Nanobody design against a DinB family protein

The target was a DinB family protein from an Armatimonadota bacterium, possibly one domain of a longer chain. The site was largely acidic and had two parts. One ran from P34 to E49 and included a proline-rich loop, T38 to P46. The other ran from D80 to D92, with Q83 and E86 on a helix and A91 and D92 in the following loop.

Target sequence: MTLPLPACLYLVNSLDNTPAALTALLSPLPTNDPIWDTSPDPDRFPLREIVAHLADWEDVWRERLERTLIEDNPLIPRPDINQRAEKQGYADADPQESLAHFQERRVRLTTWLRSLPTDAWSRPARFDRMGDLTMDGLVALALAHDSYHVRQISEWLAAD

The binder was a 122-residue nanobody (VHH), numbered here sequentially along the chain rather than by an antibody scheme.

Starting sequence: QVQLVESGGGSAQPGGSLRLSCAVSGSIDRILYMGWFRQAPGKQRELVARIKVGSGYPNYADSVKGRFTISRDNGWNTVYLQSNSLKPEDSAVYYCNVIAYDAEKRLRLRYWGQGTQVTVSS

Predicted starting complex, target first:
Amino acid sequence: MTLPLPACLYLVNSLDNTPAALTALLSPLPTNDPIWDTSPDPDRFPLREIVAHLADWEDVWRERLERTLIEDNPLIPRPDINQRAEKQGYADADPQESLAHFQERRVRLTTWLRSLPTDAWSRPARFDRMGDLTMDGLVALALAHDSYHVRQISEWLAAD
Amino acid sequence: QVQLVESGGGSAQPGGSLRLSCAVSGSIDRILYMGWFRQAPGKQRELVARIKVGSGYPNYADSVKGRFTISRDNGWNTVYLQSNSLKPEDSAVYYCNVIAYDAEKRLRLRYWGQGTQVTVSS
């Protein structure tokens, strides 16, 4: 059962909150501050790479949603996050550039989502390891992904 | 205290080969990545190749894929760049780069070599 359109738009409004949350947490930090390379252990992304990951995943979410809109019940694979991090050069990312890319891409994404017809929200996809979802469920997963990383950023900052 | 010593640079003909090496010495905690950047005159420094320590997963710039191979020697903290099928556009100063984790500071630290010149005849 797909959410009614007002509830779908409420999810989209929530996606718009993420850039503001990131700006509030991160804009006080100077670009060359060591805090960007802070991590609780060697295997966890530091702040620099968390923000690069968020920016990069905008392309991943956009592709997933576009395939769901265009294709008939597509199988959407899970990218290898570590391989993608190395290919996309997260370790070398400028955090301010990453944040700006995230903000720009998110505005384009939510503008596009608001333009969709009501019946787009019920289009199905098979999301690897998450099961069968519709467009509204994929948008909810994007929001959940945002929430995870906002919490992660808050934790890295508090440990300092 | 930490030193990155590059070697293997020099001159080559087009289509030739050079093997760069970078030895890491000094007190360094956990190395996460070892790699090579290059900078030609008037250009920005660009990544050439990087290898993740542990997994050994390499990443290459598109301009060198299929021609360059990065590898490392686990026992010696040394990274190599085998540079085959060299072109004049490969001419640059090549810099070794290491990213390591400092557990006391909970920070990733970056180390750079002094650079080694590679010149390919035009």

Every structure and outcome described here was computed, and none was measured. All substitutions were in the binder, and each variant was made from the best design so far and compared with it.

1. The first variant combined R50Y in CDR2 with R108I and R110S in CDR3. R50 and R110 had formed salt bridges with target D92, while R108 had paired with target E49 and hydrogen-bonded to the backbone of D37, P42 and R44. The combination was predicted to be severely damaging. No reliable binding pose emerged. Stripping so much positive charge from a surface facing carboxylates was the likely cause, although the substitutions could not be judged separately.

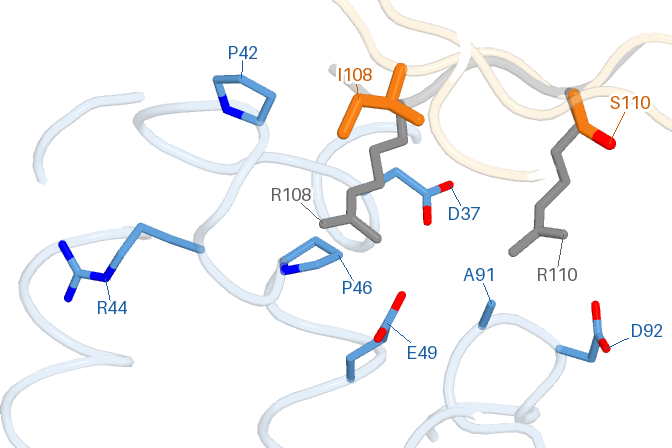
R108I and R110S laid onto the earlier pose near target D37, E49 and D92, with old side chains in gray, new ones in orange and target residues in blue. Dashes in these pictures mark polar contacts in a single prediction; some don't hold up in repeat predictions, and the text doesn't count them.

2. R50D reversed the charge of the CDR2 residue that had paired with target D92. This too was predicted to be severely damaging, and the nanobody could not be placed with confidence. The aspartate probably replaced an attraction to D92 with a repulsion.

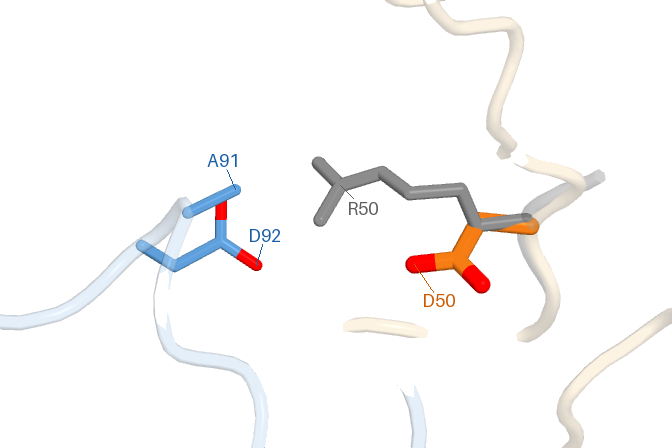
R50D laid onto the earlier pose beside target A91 and D92.

3. R106K altered a CDR3 residue that had touched the target through a backbone-to-backbone hydrogen bond with S39. The substitution was predicted to be advantageous and was carried forward. Lysine kept that bond, and binder Y101 now also rested against target S39. The slimmer side chain may have let CDR3 settle more closely, but the contacts changed too little to show this.

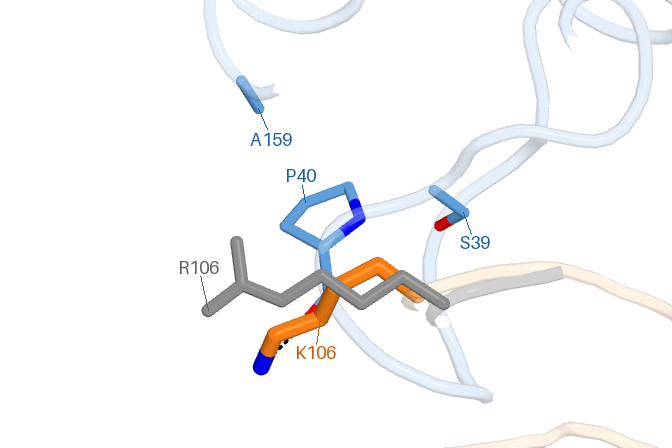
R106K with target S39, P40 and A159.

4. R108H replaced the CDR3 arginine that had lain against target P46, formed a salt bridge with E49 and bonded to the backbone of D37, P42 and R44. Histidine was predicted to be advantageous and joined K106 in the best design so far. Only the D37 bond and the P46 contact remained, but binder Y33 gained contact with target A91, and binder L47 and R50 with D92. A compact ring may have seated the nanobody well enough to outweigh the lost salt bridge.

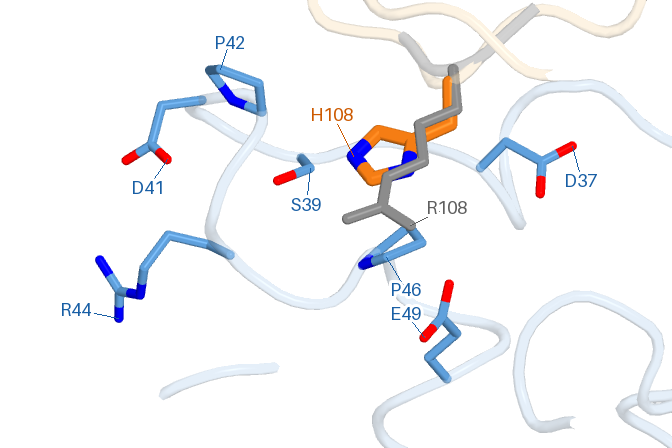
R108H among target D37, P42, R44, P46 and E49.

5. M34L changed a CDR1 residue that had made no consistent contact with the target. It was predicted to be damaging. Leucine made none either, and binder K52 even gained a salt bridge with target E86, so the contacts did not explain the result. This position usually points into a nanobody's core, where a branched side chain might have disturbed the support for CDR1.

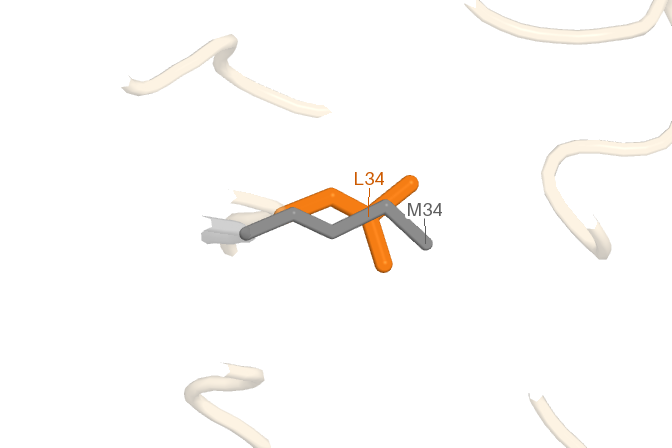
M34L, with no target residue near enough to be drawn.

6. In CDR1, R30N replaced an arginine that had leaned on target P42 and formed a salt bridge with D43. The variant was predicted to be highly damaging. Asparagine still touched P42, but the D43 bridge disappeared, as did the one between binder R110 and target D92. A short, neutral amide probably could not anchor this edge of the acidic loop.

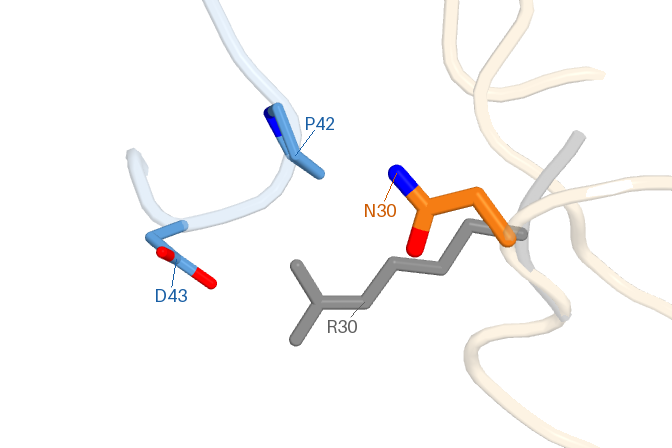
R30N next to target P42 and D43.

7. R50H, K52Y and Y57L were made together in CDR2. R50 had paired with target D92, K52 had lain against E86, and Y57 had contacted Q83 and E86, with a hydrogen bond to Q83. The set was predicted to be severely damaging and gave no dependable pose. Losing the charge at position 50 fitted the R50D result, though the other substitutions may also have loosened the hold on the helix.

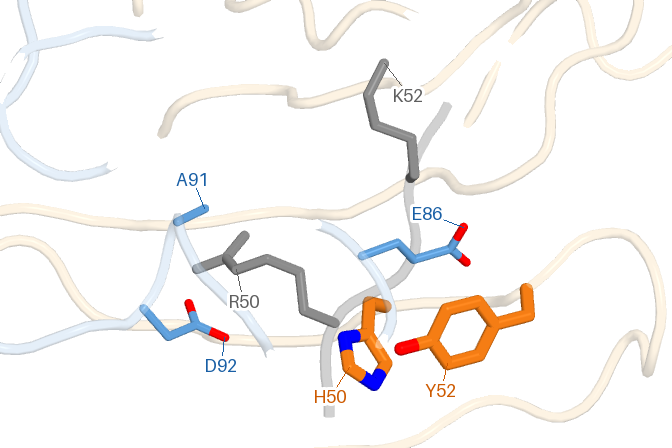
R50H and K52Y with target E86, A91 and D92.

8. R30T put threonine in place of the arginine that had met target P42 and D43. It was predicted to be damaging, though less so than R30N. Threonine made no lasting contact, and binder L47 and R50 lost their close fit against target D92. Both replacements suggested a need for length and positive charge here, but the contacts did not reveal why asparagine fared worse.

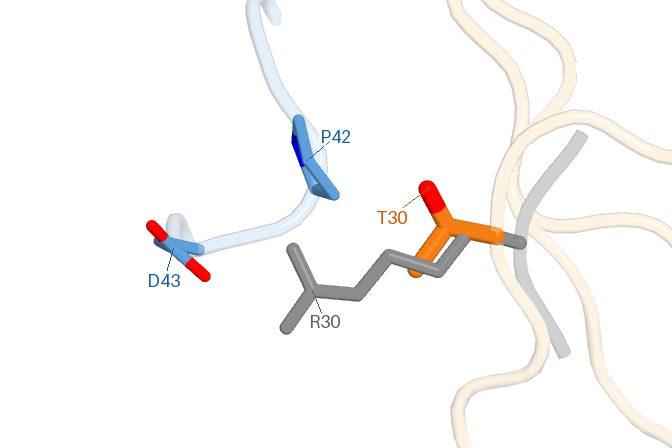
R30T next to target P42 and D43.

9. Y101N replaced a CDR3 tyrosine that had lain along target S39, D41 and P42 and hydrogen-bonded to the backbone of S39, P40 and D41. The prediction was that this would be highly damaging. Asparagine retained only the P42 contact. Although polar, it was probably too short to reach the backbone groups, and it had no ring to cover the loop.

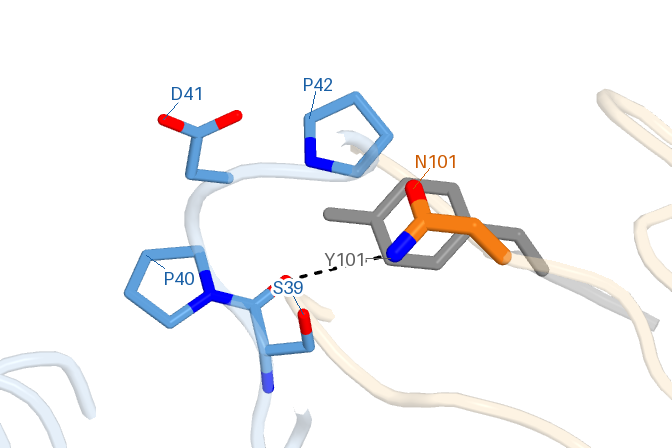
Y101N along target S39, P40, D41 and P42.

10. This variant combined Y33R in CDR1 with L107I and L109D in CDR3. Y33 had touched target A91, L107 had rested on P34 and T38, and L109 had made no regular contact. Together they were predicted to be advantageous, and all three were kept. R33 formed salt bridges with target E49 and E86 while still touching A91, I107 lay against D37, and D109 stayed clear of the target. Binder H108 also gained hydrogen bonds to the backbone of target D41 and R44. An arginine linking both acidic parts of the site was a plausible explanation, but no variant isolated its contribution.

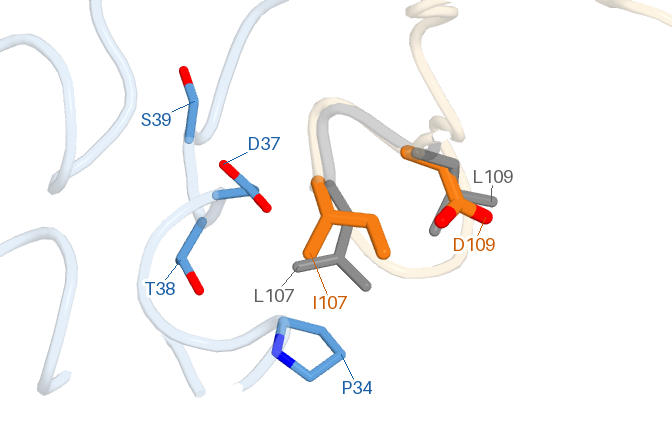
L107I and L109D near target P34, D37, T38 and S39.

11. H108R restored the original arginine where histidine had contacted target P46 and bonded to the backbone of D37, D41 and R44. The reversal was predicted to be damaging. Arginine regained the E49 salt bridge and exchanged the D41 bond for one to P42, while binder R110 lost contact with target R48. Histidine had now been favored in two backgrounds, suggesting that fit mattered more than charge at this position.

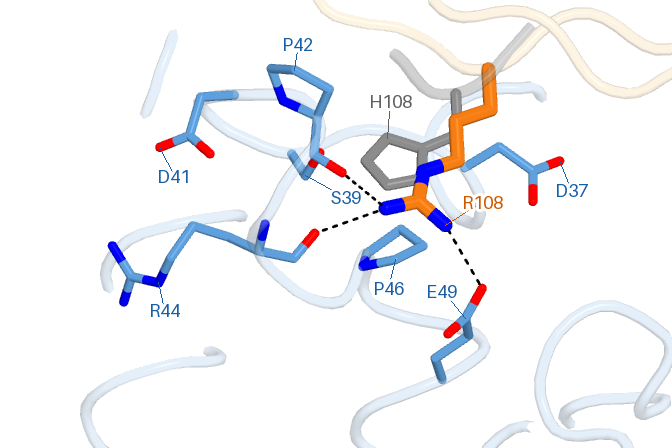
H108R among target D37, D41, P42, R44, P46 and E49.

12. I99L, Y101F and I107L were combined in CDR3. I99 had grazed target A91, Y101 had bonded to the backbone of S39, P40 and D41, and I107 had touched D37. The variant was predicted to be highly damaging. L99 still only brushed A91, and L107 touched D37 and T38. F101 stayed against D41 and P42 but made no hydrogen bonds. The missing hydroxyl was the likeliest cause, consistent with Y101N, though the leucines could have contributed.

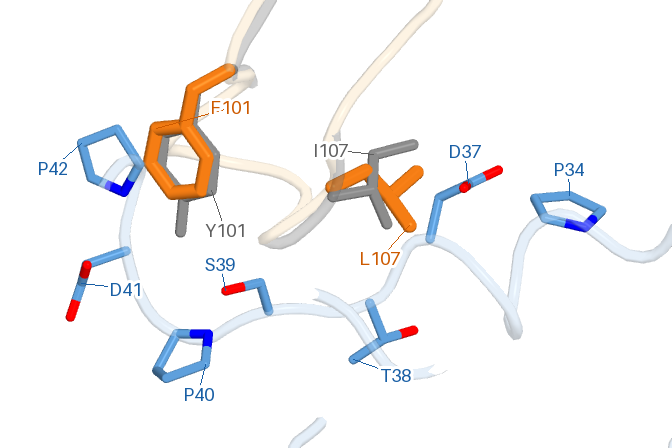
Y101F and I107L along target D37, T38, S39, P40, D41 and P42.

13. I107T placed a smaller, polar side chain where CDR3 had rested against target D37. Threonine was predicted to be damaging. It still touched D37, but its neighbor H108 lost the bond to the target D41 backbone, and binder L47 and Y57 lost contact with target D92 and E86, respectively. Isoleucine's nonpolar bulk may have helped hold CDR3 in position.

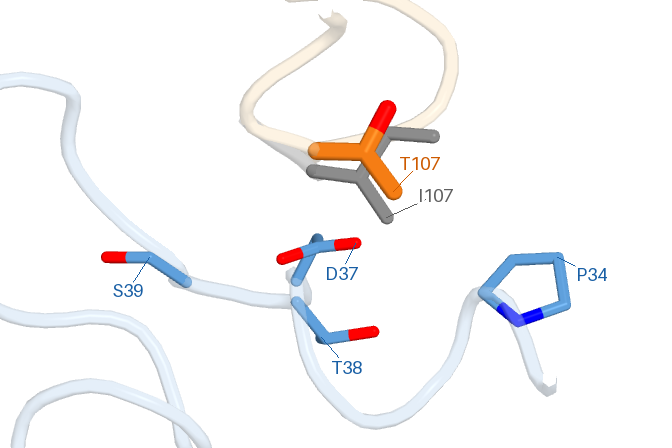
I107T near target P34, D37, T38 and S39.

14. Y57S removed the CDR2 ring that had lain across target Q83 and E86. The substitution was predicted to be damaging. Serine made no persistent contact, and binder R33, L47 and R110 drew away from target A91, D92 and R48, respectively. A new hydrogen bond from binder N59 to the target E86 backbone apparently could not compensate for uncovering the helix.

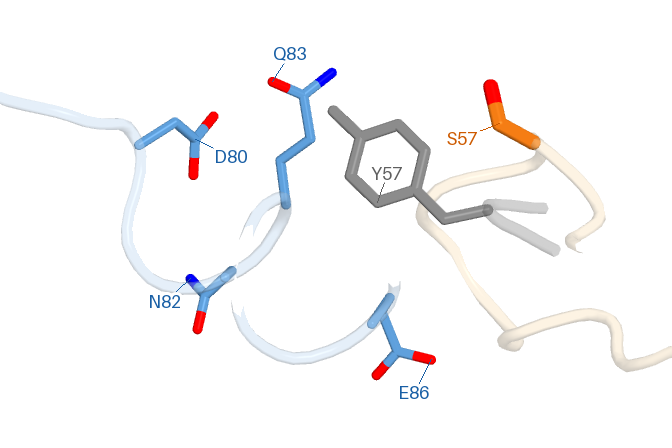
Y57S facing target D80, N82, Q83 and E86.

15. K106L, I107R and H108Y changed consecutive CDR3 residues. K106 and H108 had paired their backbones with target S39 and D37, and I107 had touched D37. The result was predicted to be severely damaging, with no trustworthy pose. The larger side chains at 107 and 108 may have prevented the close approach that backbone pairing requires, but no single substitution could be blamed.

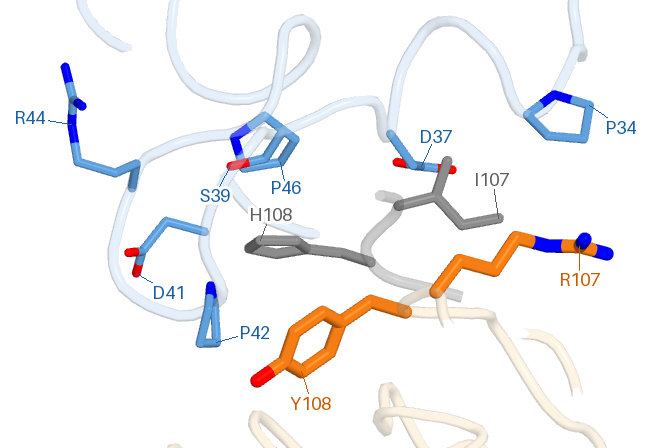
I107R and H108Y laid onto the earlier pose near target D37, S39, P42 and P46.

16. S55D in CDR2 was combined with A100G and H108R in CDR3. S55 and A100 had lacked stable target contacts, whereas H108 had sat against target P46 and the loop backbone. This set was predicted to be damaging. D55 and G100 remained out of contact. R108 paired with target E49, while binder R33 lost both E49 and A91, hinting that the arginines competed. Since H108R had been unfavorable alone, little could be inferred about the other substitutions.

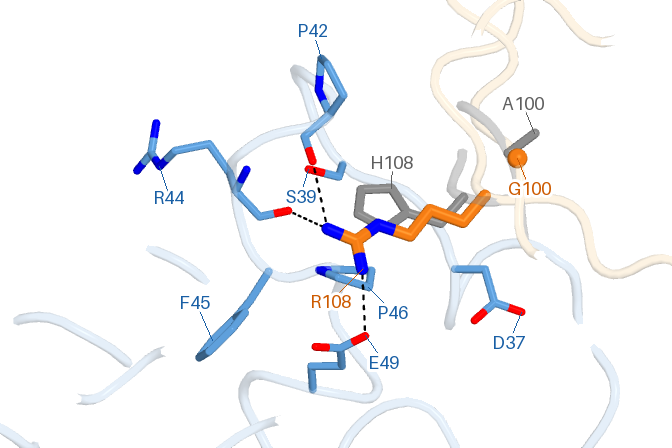
H108R and A100G near target D37, P42, R44, P46 and E49.

17. R33Y in CDR1 was combined with A103Y and H108R in CDR3. R33 had bridged target E49 and E86, A103 had made no sustained contact, and H108 had lain against P46. The combination was predicted to be damaging. Y33 touched only target E86, Y103 reached P42, and R108 paired with E49. The result was compatible with a preference for R33, but H108R alone could have accounted for it.

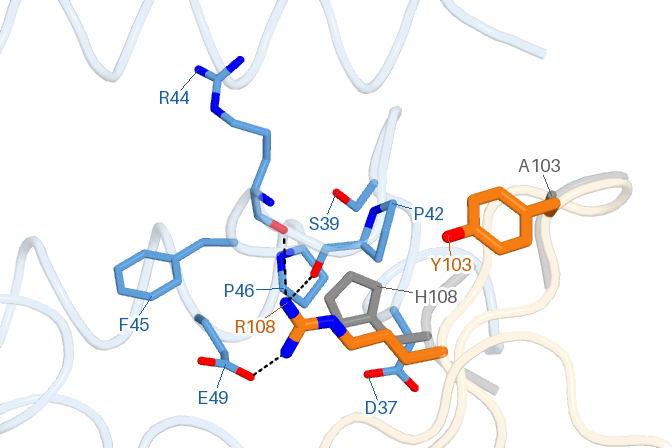
H108R and A103Y near target D37, P42, R44, P46 and E49.

18. L32I in CDR1 was combined with K106S and I107V in CDR3. L32 had skimmed target P42, K106 had paired with the S39 backbone, and I107 had touched D37. The variant was predicted to be damaging. I32 sat more firmly on P42, and S106 and V107 preserved the earlier contacts, so the local interactions offered no explanation. Binder L47 and R110 lost contact with target D92 and R48, respectively, perhaps because the smaller CDR3 side chains let the nanobody shift.

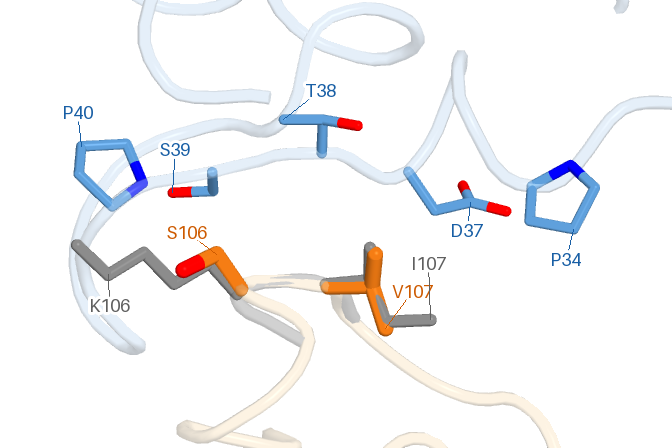
K106S and I107V near target P34, D37, T38, S39 and P40.

The best design overall was variant 10, which carried Y33R, R106K, L107I, R108H and L109D. It was predicted to be far better than the starting nanobody, and its interface was modelled with confidence.

Final sequence: QVQLVESGGGSAQPGGSLRLSCAVSGSIDRILRMGWFRQAPGKQRELVARIKVGSGYPNYADSVKGRFTISRDNGWNTVYLQSNSLKPEDSAVYYCNVIAYDAEKKIHDRYWGQGTQVTVSS

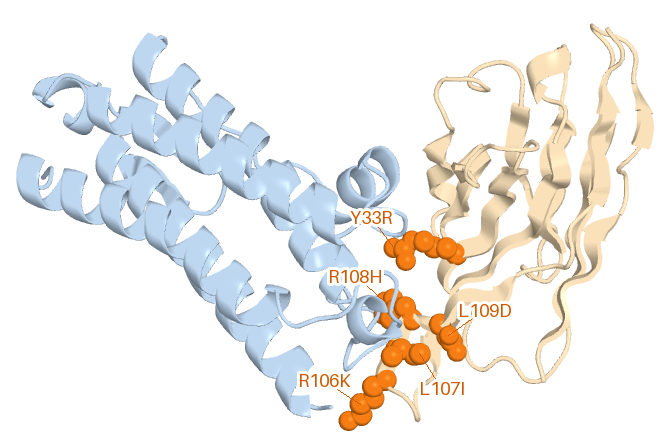
The whole final complex, with the target in pale blue, the binder in pale orange and the side chains that differ from the start as orange spheres.

For this target, the predictions favored a binder that placed positive charges against the acidic residues. Arginine was preferred at binder position 30, facing target D43, and at position 50, facing D92. Binder R33 reached target E49 and E86, and binder R110 reached D37 and D92, although neither was tested alone.

The target's proline-rich loop called for a close fit and hydrogen bonds to its backbone. The favored binder residues were tyrosine at 101, apparently for both its ring and its hydroxyl, lysine at 106, a bulky nonpolar isoleucine at 107, and histidine at 108 against target P46. On the helix, the predictions favored a large side chain such as tyrosine at binder position 57 to cover target Q83 and E86.

The predictions argued against an acidic residue opposite target D92, short neutral residues at binder position 30, smaller side chains at 57, 101 or 107, and leucine in place of M34. They also disfavored arginine at binder position 108 despite its salt bridge, so added positive charge seemed useful only where the side chain also fitted.